Designing a nanobody against a HicB family antitoxin

The target is a type II toxin-antitoxin system HicB family antitoxin from Oscillatoriophycideae, or possibly one domain of it: MKNMMEYKGYFASVSYSDEDNIFYGKVEYIRSLISFEGNDVTSLRLNFQEAVDDYITMCEEKGIEPEKSFEGSFKVKTDK

The starting binder is a nanobody: EVQLVESGGGLVQAGGSLRLSCVASGITVSTALLAWYRQPPGNERDWVATIRGGSKIHADSVKGRFTVSRDNAKNTLYLQMNSLEPEDTATYYCWDKRSNIWGQGTLVTVSS

Co-folded model of the target and the binder:
């Protein structure tokens, strides 16, 4: 676990924008762009989780399989 | 009670840009889950982008070219479309998840 949040098998990077004075992130290892921002860690985490839930729900409603994160490759890359 | 009104569609050349607007009433855009969908001629409605609170989701087919955003003071949702391709030709709809209300749509035609 290297500065990433995890929810339902999705992983997200976390960054800080000094210019905008805000935390932001995106879900890694998928082709869709899922991004989020928050003024603090609590709101950032909630927005990440909501975005993942919304993505999954939208896929289910359309009858498509949600993209999955890279299997195994992520764990190898983050063991440092 | 909920109304969504799209505008900004039109004819544009490939490579061009357009900004679509969706003016909302009966909901508060800053807290709503709102989305853009599009329906190409003869095809099913396809998801484009979603915005809720502090998060945005873009479909792979439009990421890097389209950006969803909003103006909370005007209670308006936007879709900035850049690098348009003929395959982007469709009627674009905004949608509010909680009410399950759709706008009437705005037609975007991209010529080659």
């Amino acid at each position: 676990m290297k500065n990433m949040m995890e929810y339902k098998g999705y992983f997200a990077s976390v960054s800080y924008s000094d210019e905008d004075n805000i935390f932001y992130g995106k879900v890694e290892y998928i082709r869709s762009l899922i991004s989020f921002e928050g003024n603090d860690v609590t709101s950032l985490r909630l927005n990440f989780q909501e975005a993942v839930d919304d993505y999954i729900t939208m896929c289910e409603e359309k009858g498509i399989e949600p993209e999955k994160s890279f299997e195994g490759s992520f764990k190898v890359k983050t063991d440092k | 009670e909920v109304q969504l009104v799209e505008s900004g569609g039109g004819l544009v050349q490939a490579g061009g840009s357009l900004r679509l607007s969706c003016v909302a009433s009966g909901i508060t855009v800053s807290t709503a889950l709102l989305a853009w969908y599009r329906q190409p001629p003869g095809n099913e409605r396809d998801w484009v982008a979603t915005i809720r609170g502090g998060s945005k989701i873009h479909a792979d087919s439009v990421k890097g070219r389209f950006t969803v955003s909003r103006d909370n003071a005007k209670n308006t949702l936007y879709l900035q479309m850049n690098s348009l391709e003929p395959e982007d030709t469709a009627t674009y709809y905004c949608w509010d998840k909680r009410s399950n209300i759709w706008g009437q749509g705005t037609l975007v035609t991209v010529s080659s």

The site comprises a target strand from Leu33 to Glu37, the loop before it, and a helical face from Asn47 to Lys62. The binder's CDR2 pairs with the strand through backbone hydrogen bonds and reaches the helix with its side chains, assisted by CDR1 and the framework. Residues are numbered sequentially along each chain, not by an antibody scheme. Every structure and binding outcome here comes from computation, not experiment.

The first mutant combines Gly54Phe in CDR2 with Lys97Ser in CDR3, and the calculation rates it level with the start. Phe54 keeps the backbone hydrogen bond to target Glu37 and adds packing against Glu37 and Asn47, while binder Ser55 gains a hydrogen bond to the Asn47 backbone. Ser97 loses the lysine's faint contact with target Thr57 and Glu61. The effects may cancel or may each be small. The start remains the current lead.

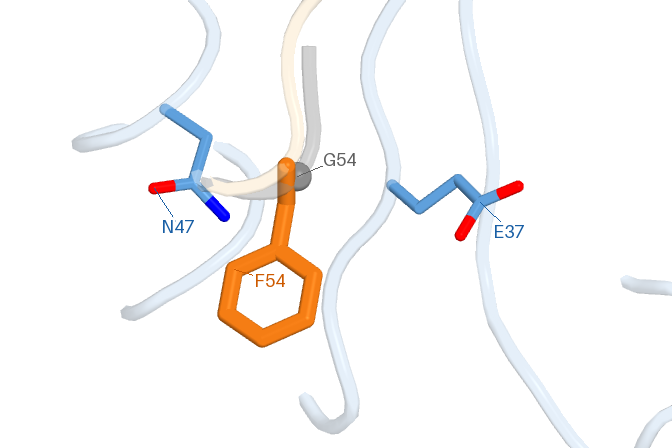
Gly54Phe beside target Glu37 and Asn47, with the old side chain gray, the new one orange and target residues blue. The close-ups each come from a single predicted structure, whose polar contacts are dashed; the text goes by what most predictions agree on, which may be fewer bonds.

Leu33Phe, in the binder's CDR1, is disfavored by the calculation. The leucine rests against target Asp54, whereas the mutant cannot be placed reliably. Perhaps the ring is too bulky for that space.

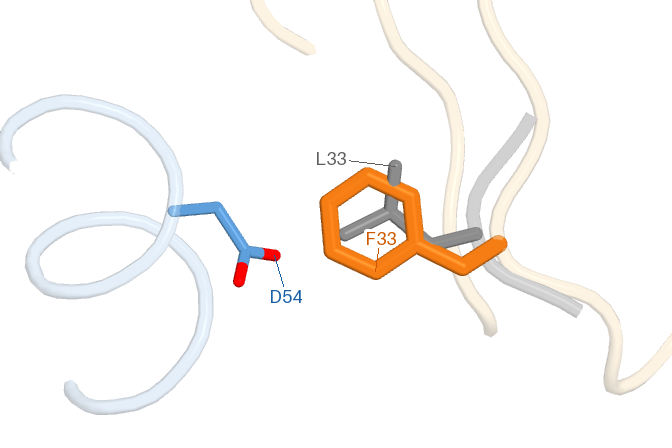
Binder Leu33Phe beside target Asp54.

Arg52Lys, in CDR2, is also disfavored. Arginine forms salt bridges with target Glu50 and Asp54, and with lysine the binding arrangement becomes uncertain. Positive charge alone seems insufficient here.

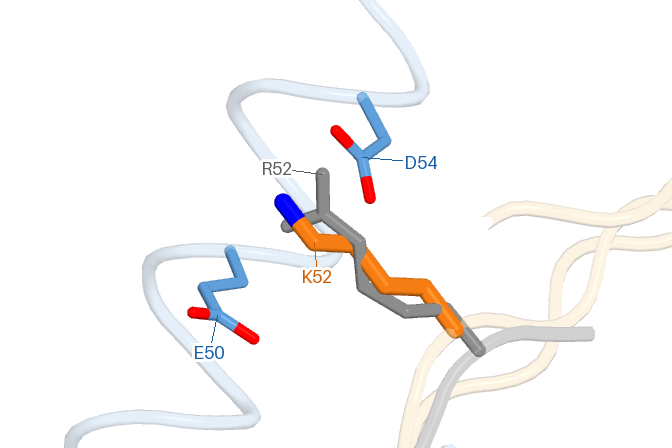
Arg52Lys with target Glu50 and Asp54.

Gly54Tyr is favored by the calculation and becomes the current lead. Tyrosine retains the backbone bond to target Glu37 and also lies against that residue. The gain plausibly comes from covering surface that glycine cannot reach. Phenylalanine packs there too, but its partner mutation prevents a clean comparison.

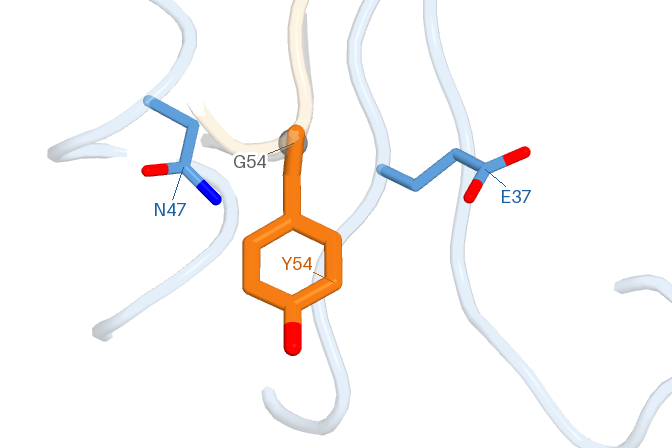
Gly54Tyr with target Glu37 and Asn47.

Together, Lys56His and His58Met in CDR2 are strongly disfavored. The original residues pair backbone to backbone with target Ser35 and Leu33, respectively, and the mutant yields no dependable complex. Side chains may influence that pairing indirectly, but neither mutation can be singled out.

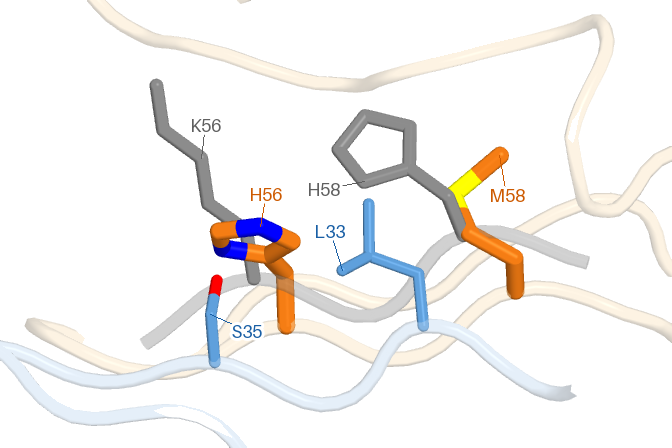
Lys56His and His58Met with target Leu33 and Ser35.

Tyr54Glu is heavily disfavored by the calculation. A carboxylate replaces the ring that lies against target Glu37, and no trustworthy placement emerges. Repulsion between the acidic side chains is a likely cause.

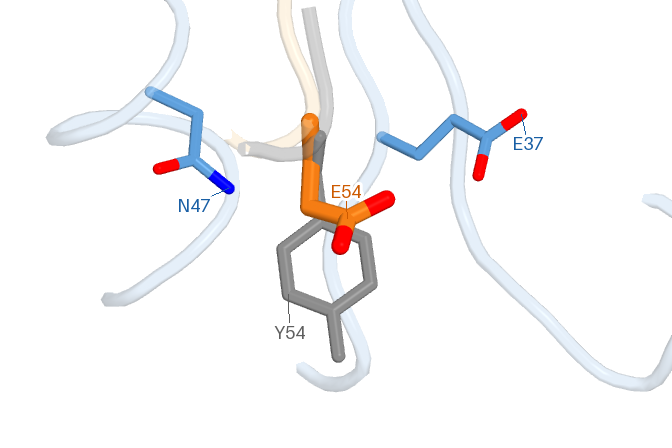
Tyr54Glu with target Glu37 and Asn47.

With Arg52His, the calculation favors the mutant, which takes over as the current lead. Histidine gives up the salt bridges but stays against target Glu50 and Asp54, and hydrogen bonds to the latter. Binder Tyr54 meanwhile shifts its packing from target Glu37 to Asn47. Given the lysine result, shape and hydrogen bond geometry appear to matter more than charge at position 52.

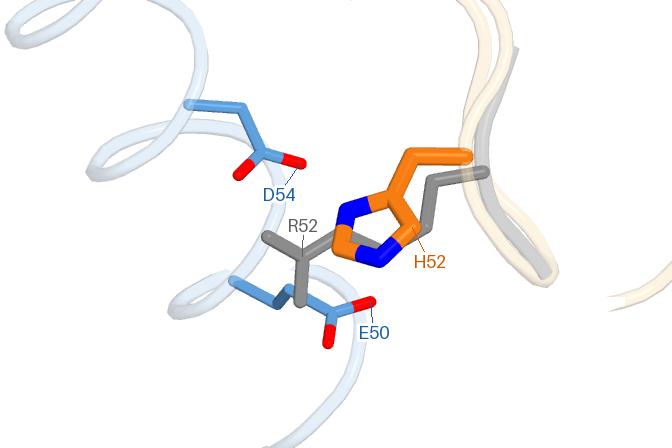
Arg52His with target Glu50 and Asp54.

Pairing Tyr54Leu with Lys56Arg gives a strongly disfavored mutant. The backbone bonds to target Glu37 and Ser35 survive, and Leu54 leans on Glu37 where tyrosine leans on Asn47. These modest differences do not explain so large a drop, and either mutation could be responsible.

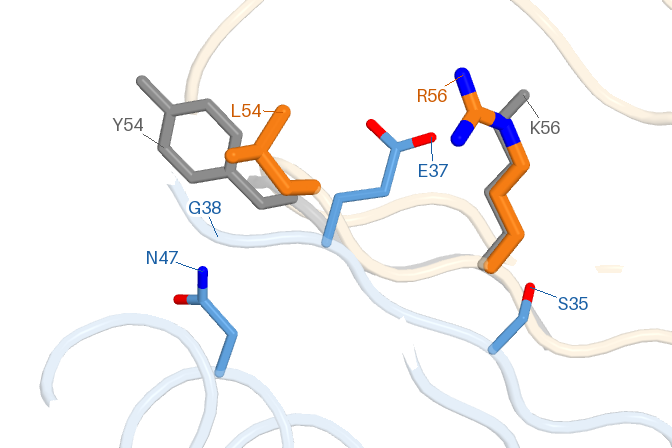
Tyr54Leu and Lys56Arg with target Ser35, Glu37, Gly38 and Asn47.

Gly53Arg in CDR2 and Lys97Arg in CDR3 are favored as a pair, and both enter the current lead. Where glycine has no lasting contact, Arg53 forms a salt bridge with target Glu50. Arg97 keeps the salt bridge that lysine by now makes with target Glu61. The new charge pair is an attractive explanation, although this mutant alone cannot divide the credit.

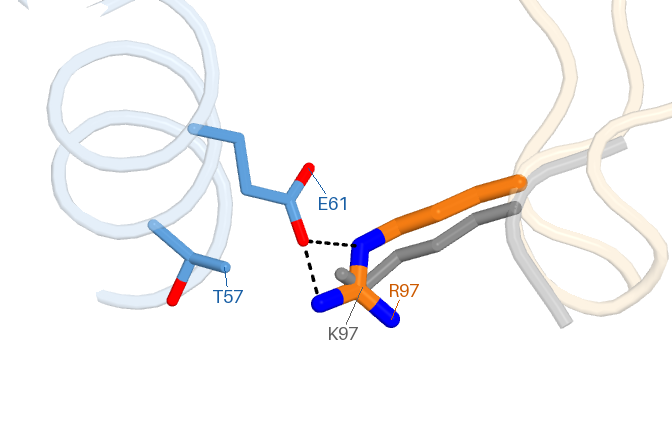
Lys97Arg with target Thr57 and Glu61.

His52Asn is disfavored by a wide margin. Histidine fits against target Glu50 and Asp54, while the asparagine mutant has no reliable docking arrangement. An amide can also donate a hydrogen bond, so the ring's shape or reach may be what is missing.

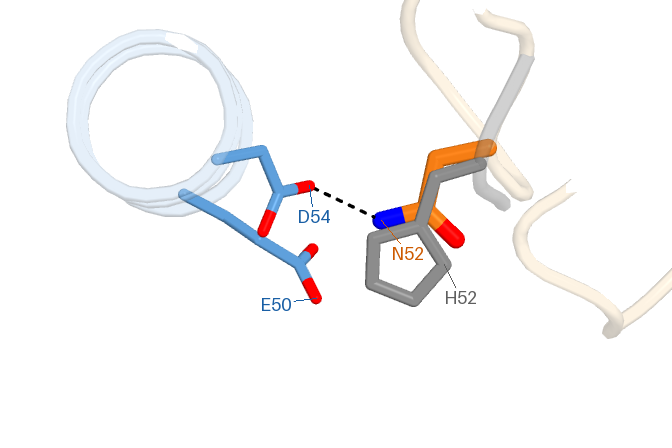
His52Asn with target Glu50 and Asp54.

For Ser55Leu with Ile57Arg, both in CDR2, the calculation is strongly unfavorable. In the current lead, Ser55 sits against target Phe36 and Ala51, and Ile57 against target Ile34, Asp54 and Tyr55. The mutant docks differently, with Leu55 on target Lys26, Leu33 and Ser35, and Arg57 only grazing target Leu33. Added bulk, added charge or both probably fit poorly in the largely hydrophobic seam between strand and helix.

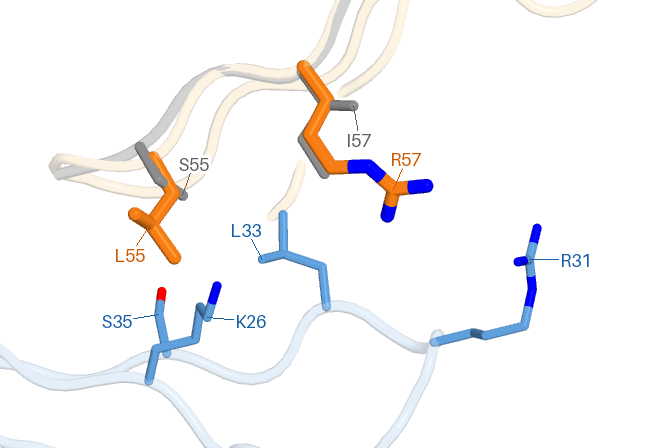
Ser55Leu and Ile57Arg with target Lys26, Arg31, Leu33 and Ser35, the old binder overlaid on the new pose.

The double mutant His52Gln and Arg97Lys is also sharply disfavored. It alters the residues facing target Glu50, Asp54 and Glu61, and its modelled complex is too uncertain to read. The asparagine result casts suspicion on losing histidine, but glutamine is not tested alone.

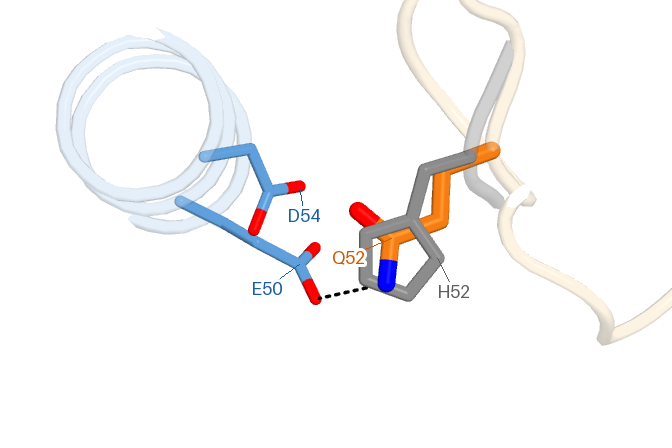
His52Gln with target Glu50 and Asp54.

Thr50Val, in CDR2, is favored by the calculation and joins the current lead. Threonine only brushes target Met58, whereas valine packs against it. Exchanging a hydroxyl for a methyl preserves the branched shape and presumably suits the nonpolar methionine. Framework contacts appear as well: binder Tyr37 meets Met58, binder Trp47 hydrogen bonds to the Met58 backbone, and binder Asp46 touches target Lys62.

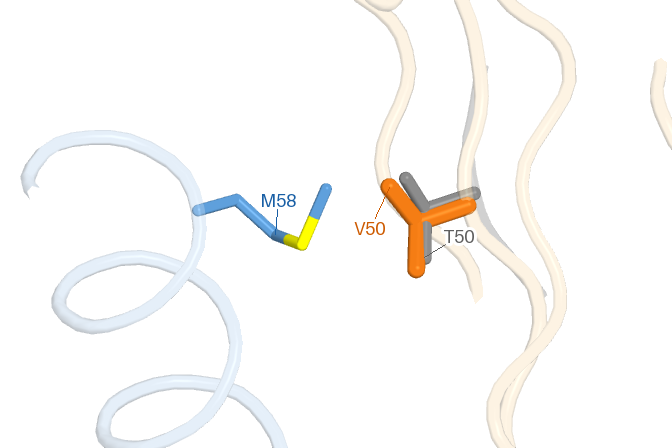
Thr50Val with target Met58.

Tyr54Ser comes out disfavored. Serine preserves the backbone bond to target Glu37 but loses the packing against Glu37 and Asn47, which suggests that the ring makes its own contribution.

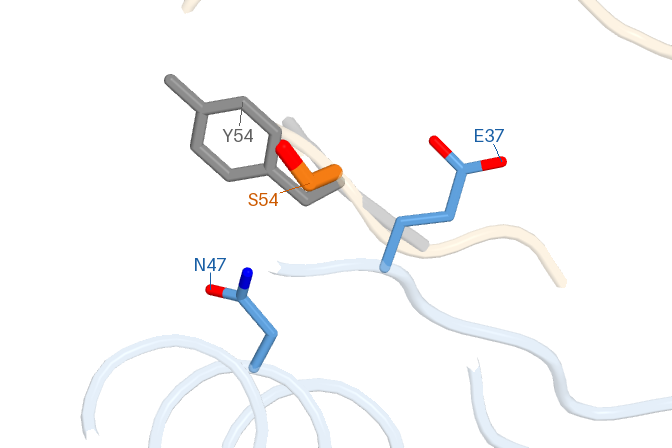
Tyr54Ser with target Glu37 and Asn47.

Arg97Lys on its own makes little difference to the calculation, and the current lead keeps arginine. Arginine lies against target Thr57 and forms a salt bridge with Glu61, while lysine scarcely reaches either. Those contacts thus seem dispensable, which points to Gly53Arg and His52Gln as the likelier drivers in their respective pairs.

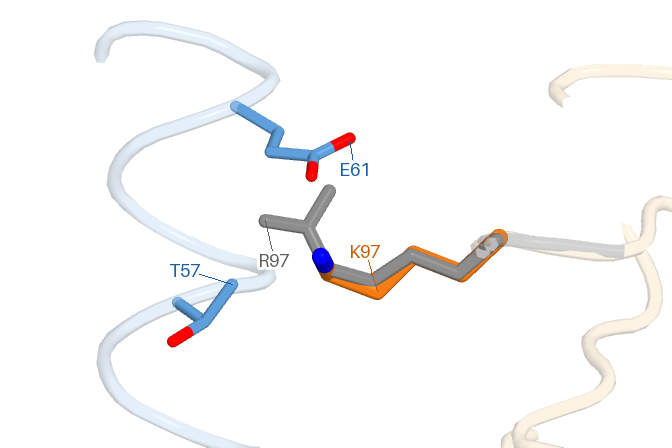
Arg97Lys with target Thr57 and Glu61.

Ser55Gln is strongly disfavored by the calculation. Glutamine keeps contact with target Phe36 and Ala51, adds packing against Glu50, and hydrogen bonds to Glu50 and Asp54. However, binder Trp47 loses its bond to the target Met58 backbone. The longer side chain may disturb how the binder sits, a reminder that extra local contacts need not improve predicted binding.

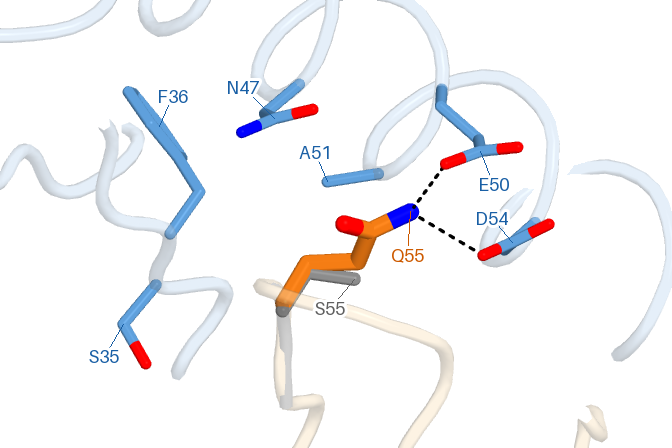
Ser55Gln with target Ser35, Phe36, Asn47, Glu50, Ala51 and Asp54.

Tyr54Trp is neither favored nor disfavored, so tyrosine stays. Tryptophan reproduces the backbone bond to target Glu37 and the packing against Glu37 and Asn47. Either aromatic side chain apparently covers this patch adequately.

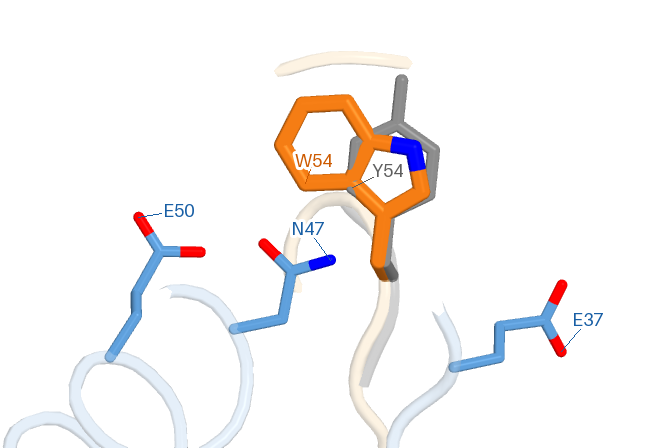
Tyr54Trp with target Glu37, Asn47 and Glu50.

Ser55Thr leaves the calculation essentially unmoved and is not adopted. Threonine keeps serine's contacts with target Phe36 and Ala51 and also touches Asn47. There seems to be room for an extra methyl, without clear benefit.

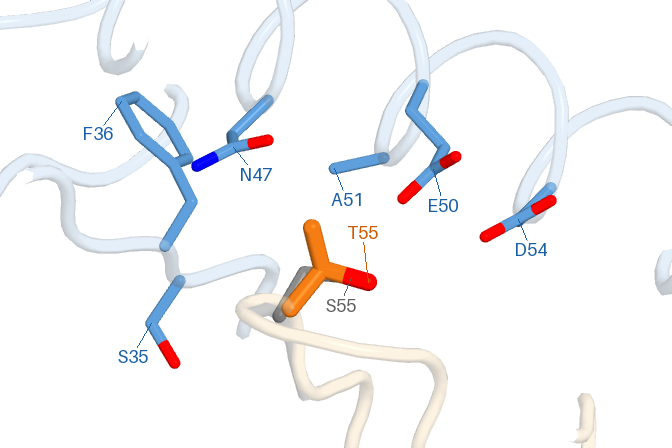
Ser55Thr with target Ser35, Phe36, Asn47, Glu50, Ala51 and Asp54.

Given Ser55Tyr, the calculation heavily disfavors the mutant. No reliable complex is predicted, probably because the ring cannot fit where serine tucks against target Phe36 and Ala51. That reading agrees with the glutamine and threonine results.

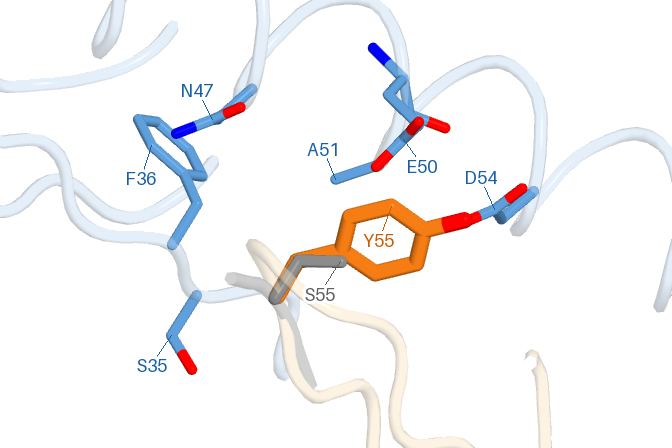
Ser55Tyr overlaid on the earlier design's pose, with target Ser35, Phe36, Asn47, Glu50, Ala51 and Asp54.

The best design overall carries Thr50Val, Arg52His, Gly53Arg, Gly54Tyr and Lys97Arg, and the calculation strongly favors it over the start, with a confidently predicted interface: EVQLVESGGGLVQAGGSLRLSCVASGITVSTALLAWYRQPPGNERDWVAVIHRYSKIHADSVKGRFTVSRDNAKNTLYLQMNSLEPEDTATYYCWDRRSNIWGQGTLVTVSS

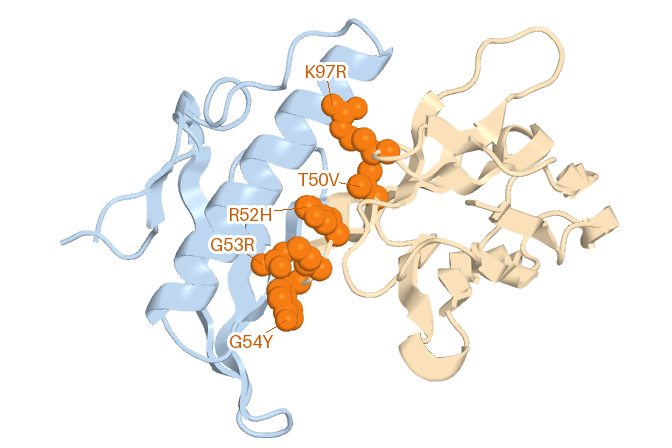
The final complex, with the target pale blue, the binder pale orange and side chains that differ from the start as orange spheres.

Against this target, the predictions favor a binder whose backbone at positions 54, 56 and 58 pairs with target Glu37, Ser35 and Leu33. Along that stretch they favor tyrosine or tryptophan at 54 and a small serine or threonine at 55, with hydrophobic Ile57 retained between strand and helix. Facing target Glu50 and Asp54, they prefer histidine at 52, probably helped by arginine at 53, and leucine over phenylalanine at binder position 33. Target Met58 suits nonpolar Val50, alongside binder Tyr37, Trp47 and Trp95. Binder Asp46, Asp60 and Arg97 add modelled salt bridges to target Lys62, Arg31 and Glu61, respectively, although lysine serves about as well at 97.

The predictions argue against lysine or asparagine at binder position 52, glutamate or serine at 54, and long or bulky side chains at 55. Glutamine at 52, leucine at 54 and the changes at 56 to 58 also call for caution, though they are tested, and disfavored, only in double mutants.